The target was bacterial primosomal replication protein N, with this sequence: MDLLATLTQQLAELKRRAQQIDRQQHSGKPQHWFDSALFSCRSAELSDYVAEAQRNLAHLQQNRLTTTAQQRLVRHLSEQTAALTRAFRNVDTRQKTTSKAKVKALVQRVSASSQQLYQQLSEVQQFERRLLDMIALASRDNSAEAVARTLALHARLGRCRRALSDLELQIQQLEQRGA

The starting binder was a nanobody (VHH): QVQLVETGGGLVQPGGSLRLSCTASGFVFYLYDMRWVRQAPGKGLEWLSGIGSDGGTATYADSVKGRFTISRDNAKNTLYLQMNSLQPDDTAVYFCAATADLGPIDRVDFGDIQYWGQGTQVTVSS

The site lay on target helices spanning Q116 to M134 and R156 to L167, where nonpolar side chains were interspersed with arginines and acidic residues. Numbering runs sequentially along each chain rather than following an antibody scheme, and CDR1 to CDR3 are the binder's variable loops. All structures and binding effects described here were predicted by computation, not measured.

Each variant carried substitutions in the binder and was compared with the reference, the best design up to that point. The first reference was the starting nanobody, which could not be placed reliably on the target.

## Variant 1

With D33N, G52D and Q114N, predicted binding was essentially unchanged. The substitutions lay in CDR1, CDR2 and CDR3 respectively, and none of the new residues made a consistent target contact. The starting design remained the reference.

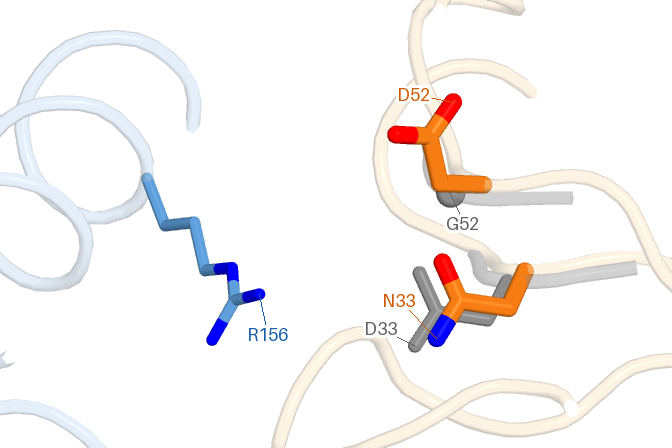
D33N and G52D are shown with target R156, with old side chains in gray, new ones in orange and target residues in blue. The close-ups each come from a single predicted structure, whose polar contacts are dashed; the text counts only contacts that most of the models share.

## Variant 2

L102Y and D109N, both in CDR3, left predicted binding about the same. Binder Y102 hydrogen-bonded to target R130 and packed against R130 and M134, while binder N109 rested on target F34. These plausible contacts brought no clear gain, and the variant was set aside.

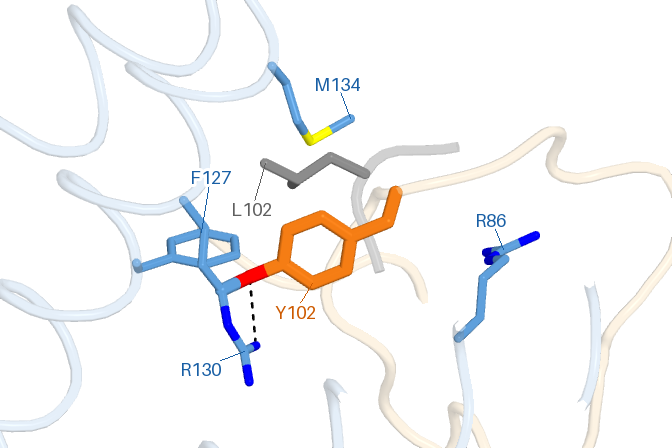
L102Y is shown with target R86, F127, R130 and M134, with the old binder laid onto the new pose.

## Variant 3

The CDR3 combination A100Y, L102Y and D109N outperformed the starting design in silico. Binder Y100 packed against target F127 and L131, and binder Y102 against target R130, L131 and M134. N109 had no consistent partner.

Only A100Y separated this variant from variant 2, so it accounted for the gain in this background. A tyrosine ring could probably cover nonpolar helix surface that alanine's methyl group could not reach. All three substitutions were carried forward.

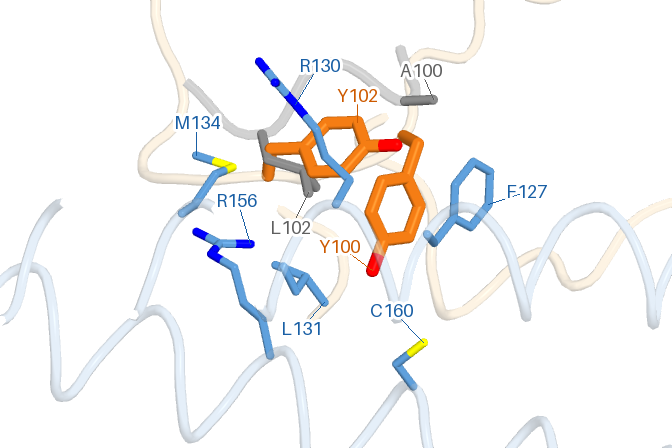
A100Y and L102Y are shown with target F127, R130, L131, M134, R156 and C160.

## Variant 4

G103L and Y115A in CDR3 sharply reduced predicted binding. In the reference, the backbone of binder G103 hydrogen-bonded to target R156, and binder Y115 to target E123. The variant had no reliable pose. Alanine lacked the tyrosine hydroxyl, and leucine may have restricted a loop shape that glycine allowed, but their effects could not be separated.

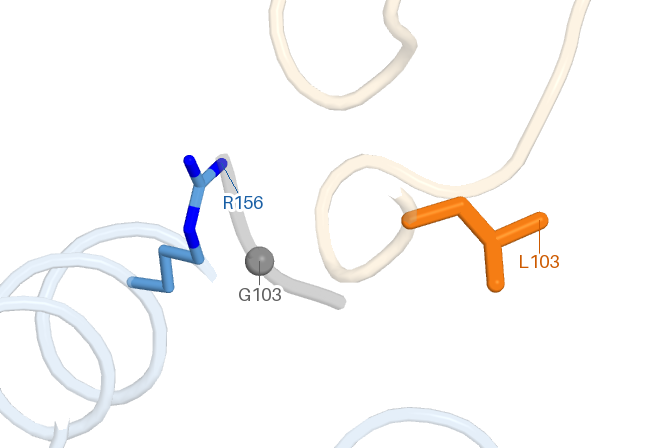
G103L is shown beside target R156, with the variant laid onto the earlier pose.

## Variant 5

The CDR3 pair D101Q and P104W underperformed in silico. Binder D101 had packed against target R156 and formed a salt bridge with it, while P104 had only grazed that arginine. No dependable pose remained. Neutral glutamine could not preserve the charge pairing, and exchanging rigid proline for bulky tryptophan may also have disturbed the loop.

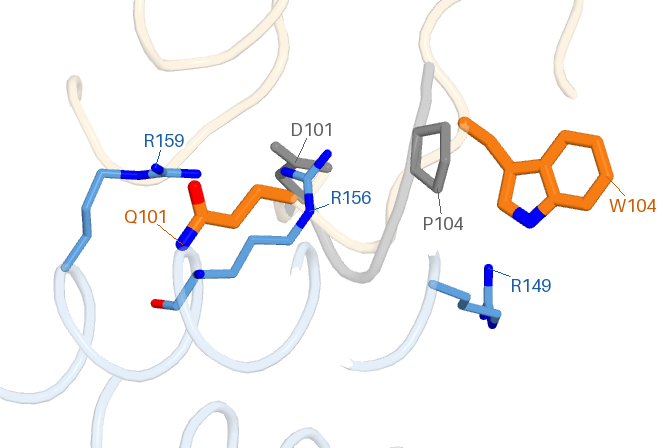
D101Q and P104W are overlaid on the earlier pose with target R149, R156 and R159.

## Variant 6

Predicted binding was reduced by Y100P and Y102L. The two CDR3 tyrosines had covered target F127, R130, L131 and M134, and without them the binder could not be placed with confidence. Both replacements were nonpolar, which suggested that hydrophobic character alone was insufficient, although proline could also have distorted the backbone.

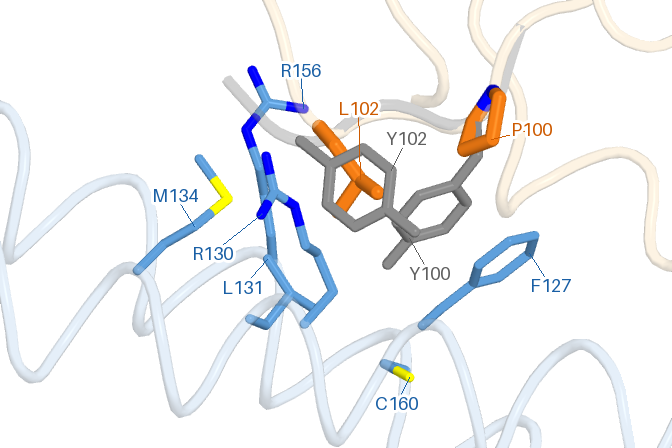
Y100P and Y102L are overlaid on the earlier pose with target F127, R130, L131 and M134.

## Variant 7

Y32F in CDR1 and G52D in CDR2 were together expected to enhance affinity. Binder Y32 had hydrogen-bonded to target E123 and packed against F127, whereas F32 held no steady contact. Position 52 had none before or after.

The pose shifted. Binder L31 gained packing against target F127, and framework L45 gained backbone hydrogen bonding to target S36. Binder V28, Y102 and G103 lost contacts with target L167, L131 and R156, respectively. The benefit may have come from this repositioning, since the new side chains' own contacts did not explain it. Both substitutions entered the reference.

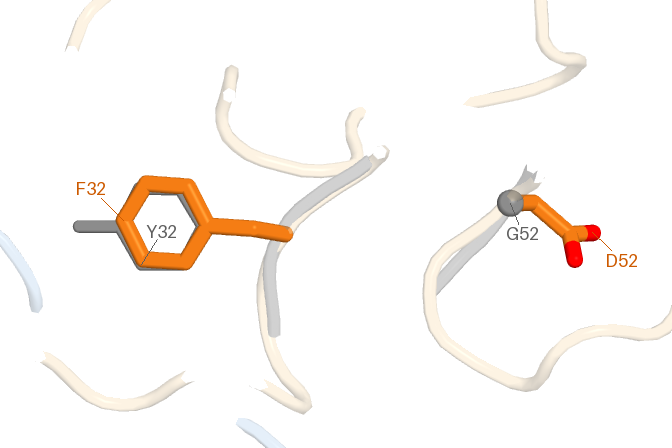
Y32F and G52D are shown with the old binder laid onto the new pose.

## Variant 8

Y30G and L31H in CDR1, with D101L in CDR3, greatly underperformed the new reference in silico. Binder Y30 had only skimmed the target, but L31 had nestled among target V124, F127, R159, C160 and A163, and binder D101 had paired with target R156. The variant lacked a credible pose. Polar histidine probably suited the largely nonpolar patch poorly, and leucine could not form a salt bridge.

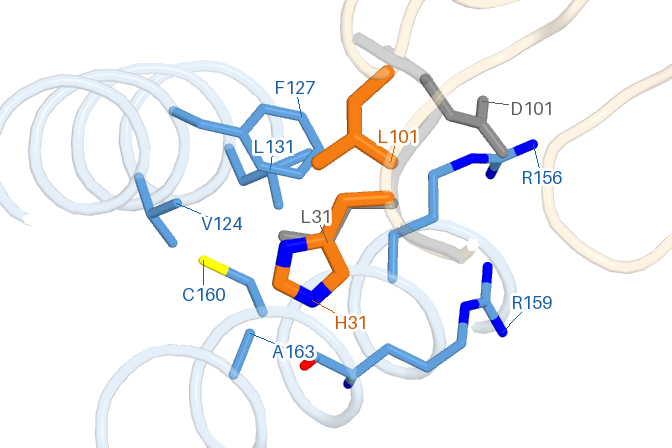
L31H and D101L are overlaid on the earlier pose with target V124, F127, R156, R159, C160 and A163.

## Variant 9

With Y100W and Y102S in CDR3, predicted binding was reduced. Binder W100 packed against target F127, R130 and L131 and made a backbone hydrogen bond to R156, but lost the tyrosine's bond to target E123. Binder S102 kept none of Y102's packing against target F127, R130 and M134.

As the pose moved, binder F32 replaced L31 against target F127, and binder L45 released target S36. The larger ring at position 100 apparently did not make up for these losses.

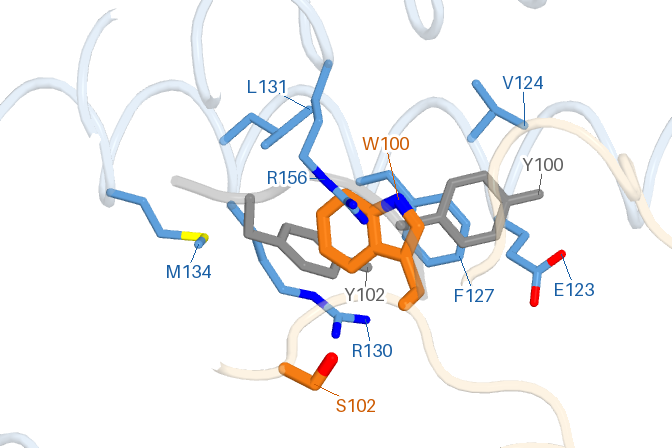
Y100W and Y102S are shown with target E123, F127, R130, L131, M134 and R156.

## Variant 10

The CDR1 substitutions Y30L and L31I were expected to reduce affinity severely. Binder Y30 had made only glancing contact, while L31 had fitted against both target helices. Afterward, no reliable pose emerged. Isoleucine matched leucine in size but branched closer to the backbone, so shape may have mattered at position 31, though the loss of Y30 could also have contributed.

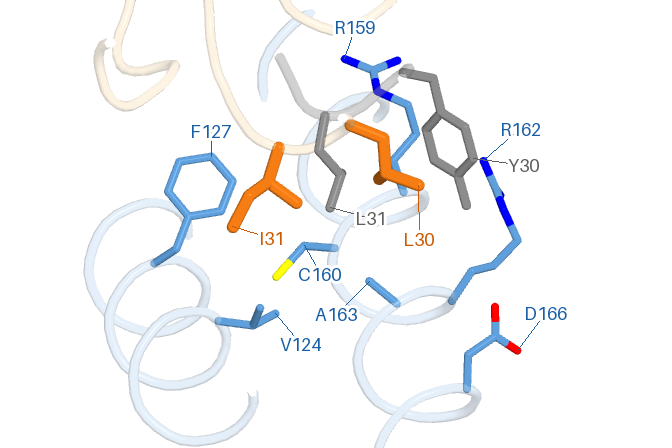
Y30L and L31I are shown with target V124, F127, R159, C160, R162, A163 and D166.

## Variant 11

Y100H and N109V in CDR3 strongly reduced predicted binding. Binder H100 packed against target F127 and R130 but lacked the hydrogen bond to E123. Binder N109, which in the reference touched target F34 and A83 and bonded to the A83 backbone, gave way to a valine that only packed against F34 and A87.

Binder D33 also took over the salt bridge to target R156 from D101, and binder Y102 traded target R130 for L131 and R156. The lost hydrogen bonds and rearranged loop contacts plausibly outweighed the new packing.

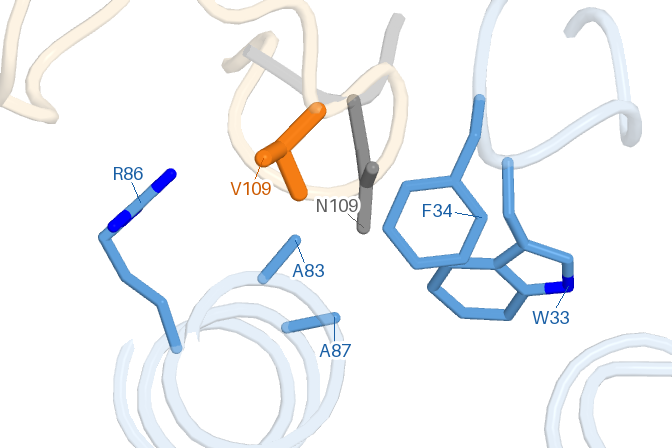
N109V is shown with target W33, F34, A83, R86 and A87.

## Variant 12

A variant with G26R and Y30D in CDR1 and G111F in CDR3 underperformed by a wide margin in silico. The original residues had merely brushed the target, G26 near target Q116 and Q120, Y30 near target R159 to D166, and G111 near target W33 and N90. Those light contacts did not explain why a dependable pose was lost. Bulk in place of glycine, or an acid near target D166, may have been responsible.

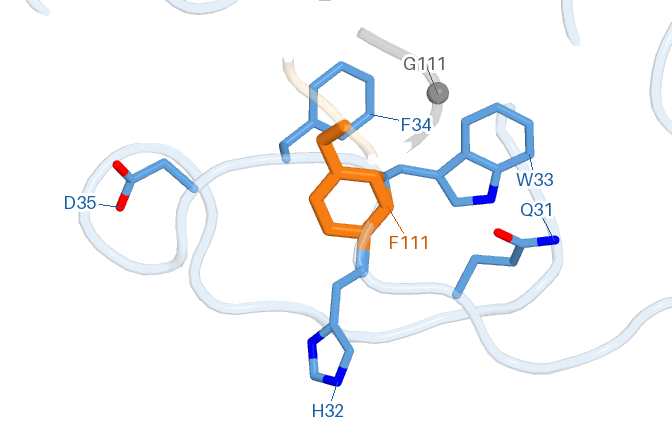
G111F is shown with target Q31, H32, W33, F34 and D35.

## Variant 13

Predicted binding was much reduced by G103V and R107Q in CDR3. Binder R107 had formed a salt bridge with target D35 and a backbone hydrogen bond to target R86, while G103 had lightly touched target R156. Neither replacement held a steady contact.

In the shifted pose, binder D33 and D54 paired with target R156 and R159, but binder L45 lost target S36 and binder Y102 lost target F127. The new salt bridges apparently could not compensate.

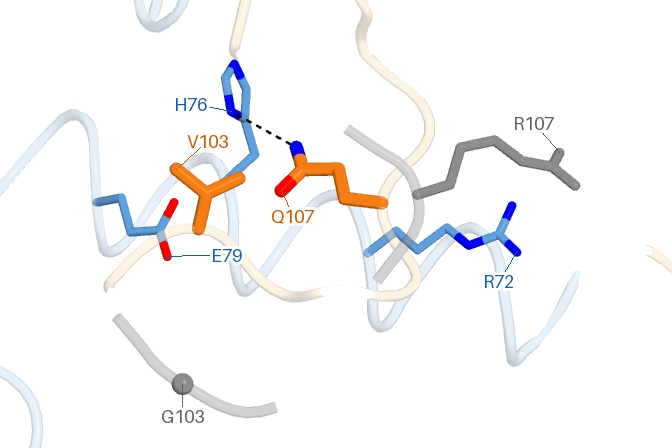
G103V and R107Q are shown with target R72, H76 and E79, with the old binder laid onto the new pose.

## Variant 14

D33N in CDR1 and D54E in CDR2 improved predicted binding. Binder D54 had scarcely reached target R159, whereas E54 packed against it and formed a salt bridge. Glutamate's extra methylene probably supplied the reach in this pose. Position 33 had no steady contact either way, but an effect of removing its charge could not be excluded.

The pose shifted, costing the hydrogen bonds from binder L45 and N109 to target S36 and A83, which suggested that they were dispensable. Both substitutions were carried forward.

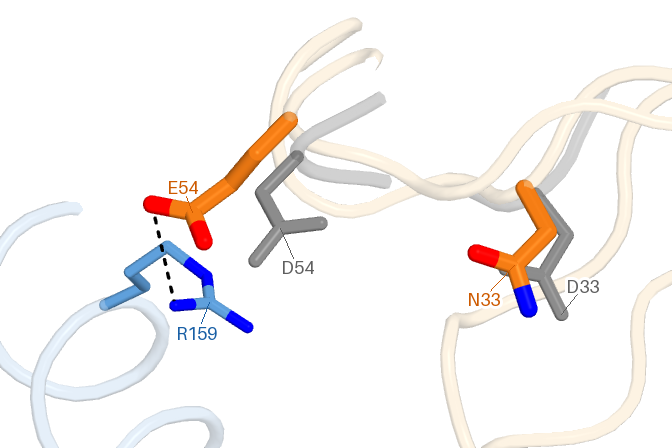
D33N and D54E are shown with target R159.

## Variant 15

Y100P and D106G in CDR3 markedly underperformed the updated reference in silico. Binder P100 still touched target F127 but lost the tyrosine's packing and hydrogen bond with target E123. Position 106 had no steady partner in either design.

The binder moved, with L31 trading target A163 for C160, F32 reaching target F127 and Q114 bonding to target E123, while D101 lost its salt bridge to target R156. Proline and glycine may have reshaped the loop by altering its backbone preferences.

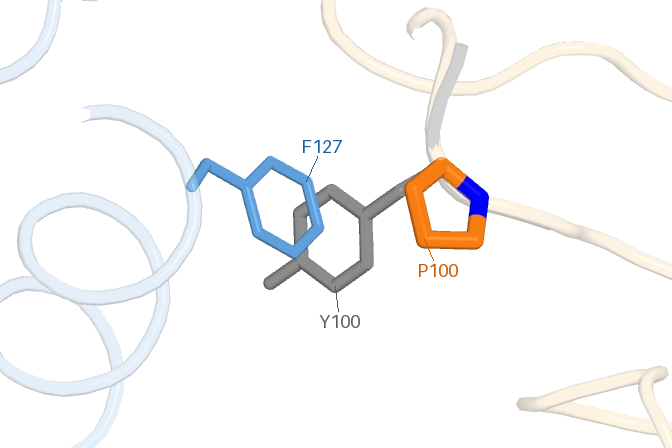
Y100P is shown beside target F127, with the old binder laid onto the new pose.

## Variant 16

Y30M and L31V in CDR1 were expected to reduce affinity substantially. In the reference, binder Y30 hydrogen-bonded to the backbone of target A163, whereas M30 only packed against target R162 and A163. Binder V31 retained target F127 but lost leucine's contacts with V124, R159 and A163, probably because it was shorter. The pose shifted, adding a hydrogen bond from binder S53 to target R159 and removing binder Y100's packing against target E123.

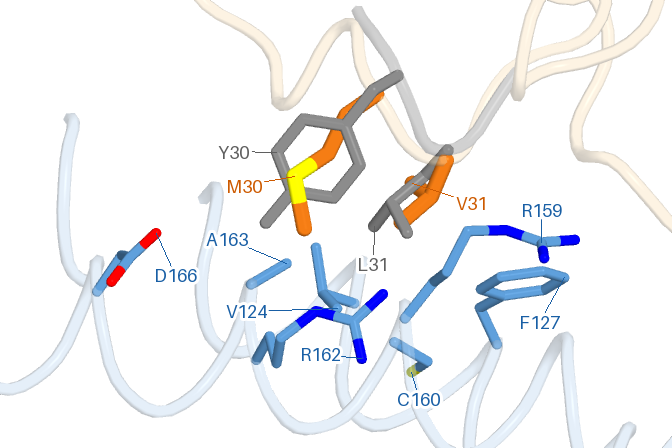
Y30M and L31V are shown with target V124, F127, R159, C160, R162, A163 and D166.

## Variant 17

With G26N in CDR1 and D101Q and Q114R in CDR3, predicted binding was greatly reduced. Binder D101 had formed salt bridges with target R156 and R159, while G26 had only grazed target Q116 and Q120, and Q114 target E123. The variant could not be placed reliably. Losing the acid was a likely cause, consistent with variants 5 and 8, although it was never tested alone.

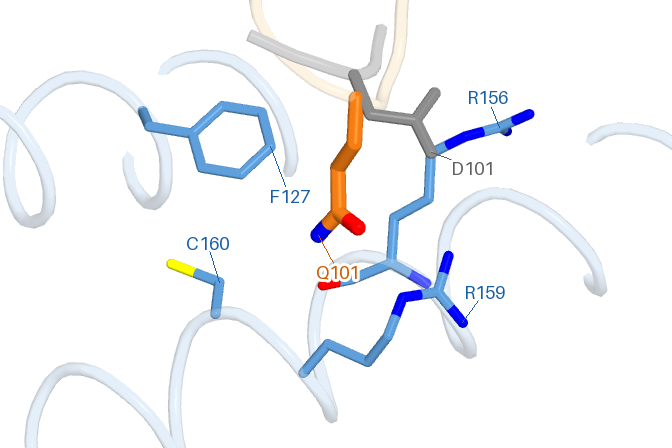
D101Q is overlaid on the earlier pose with target F127, R156, R159 and C160.

## The final design

Variant 14 was the best overall, carrying Y32F, D33N, G52D, D54E, A100Y, L102Y and D109N. It far outperformed the start in silico and had a confidently predicted interface.

Its sequence was: QVQLVETGGGLVQPGGSLRLSCTASGFVFYLFNMRWVRQAPGKGLEWLSGIDSEGGTATYADSVKGRFTISRDNAKNTLYLQMNSLQPDDTAVYFCAATYDYGPIDRVNFGDIQYWGQGTQVTVSS

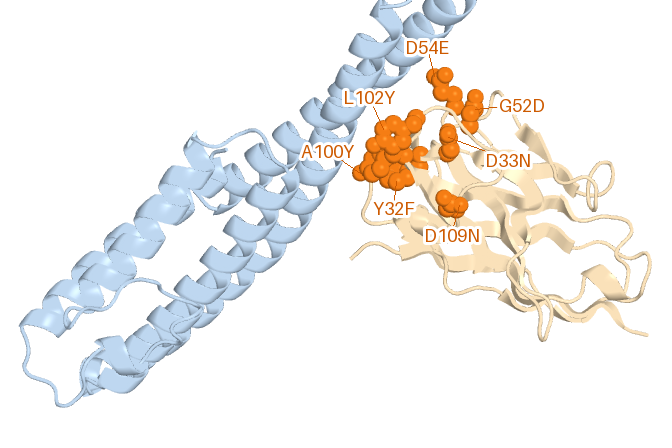
The final complex is shown with the target in pale blue, the binder in pale orange and side chains that differ from the start as orange spheres.

## What the predictions favored

The predictions favored tyrosines at binder positions 100 and 102, covering target F127, R130 and M134, with binder Y100 and Y115 hydrogen-bonding to target E123. In CDR1, they favored leucine at 31 to span the helices, supported by V28 against target A163 and L167 and by Y30 bonded to the A163 backbone. Acidic side chains at binder D101 and E54 complemented target R156 and R159.

They disfavored variants that neutralized D101, replaced the interface tyrosines, put polar or beta-branched residues at 31, or added bulk at G26, G103 or G111. Because these substitutions always came with others, the warnings were firmest where they recurred, at binder positions 30, 31 and 100 to 103.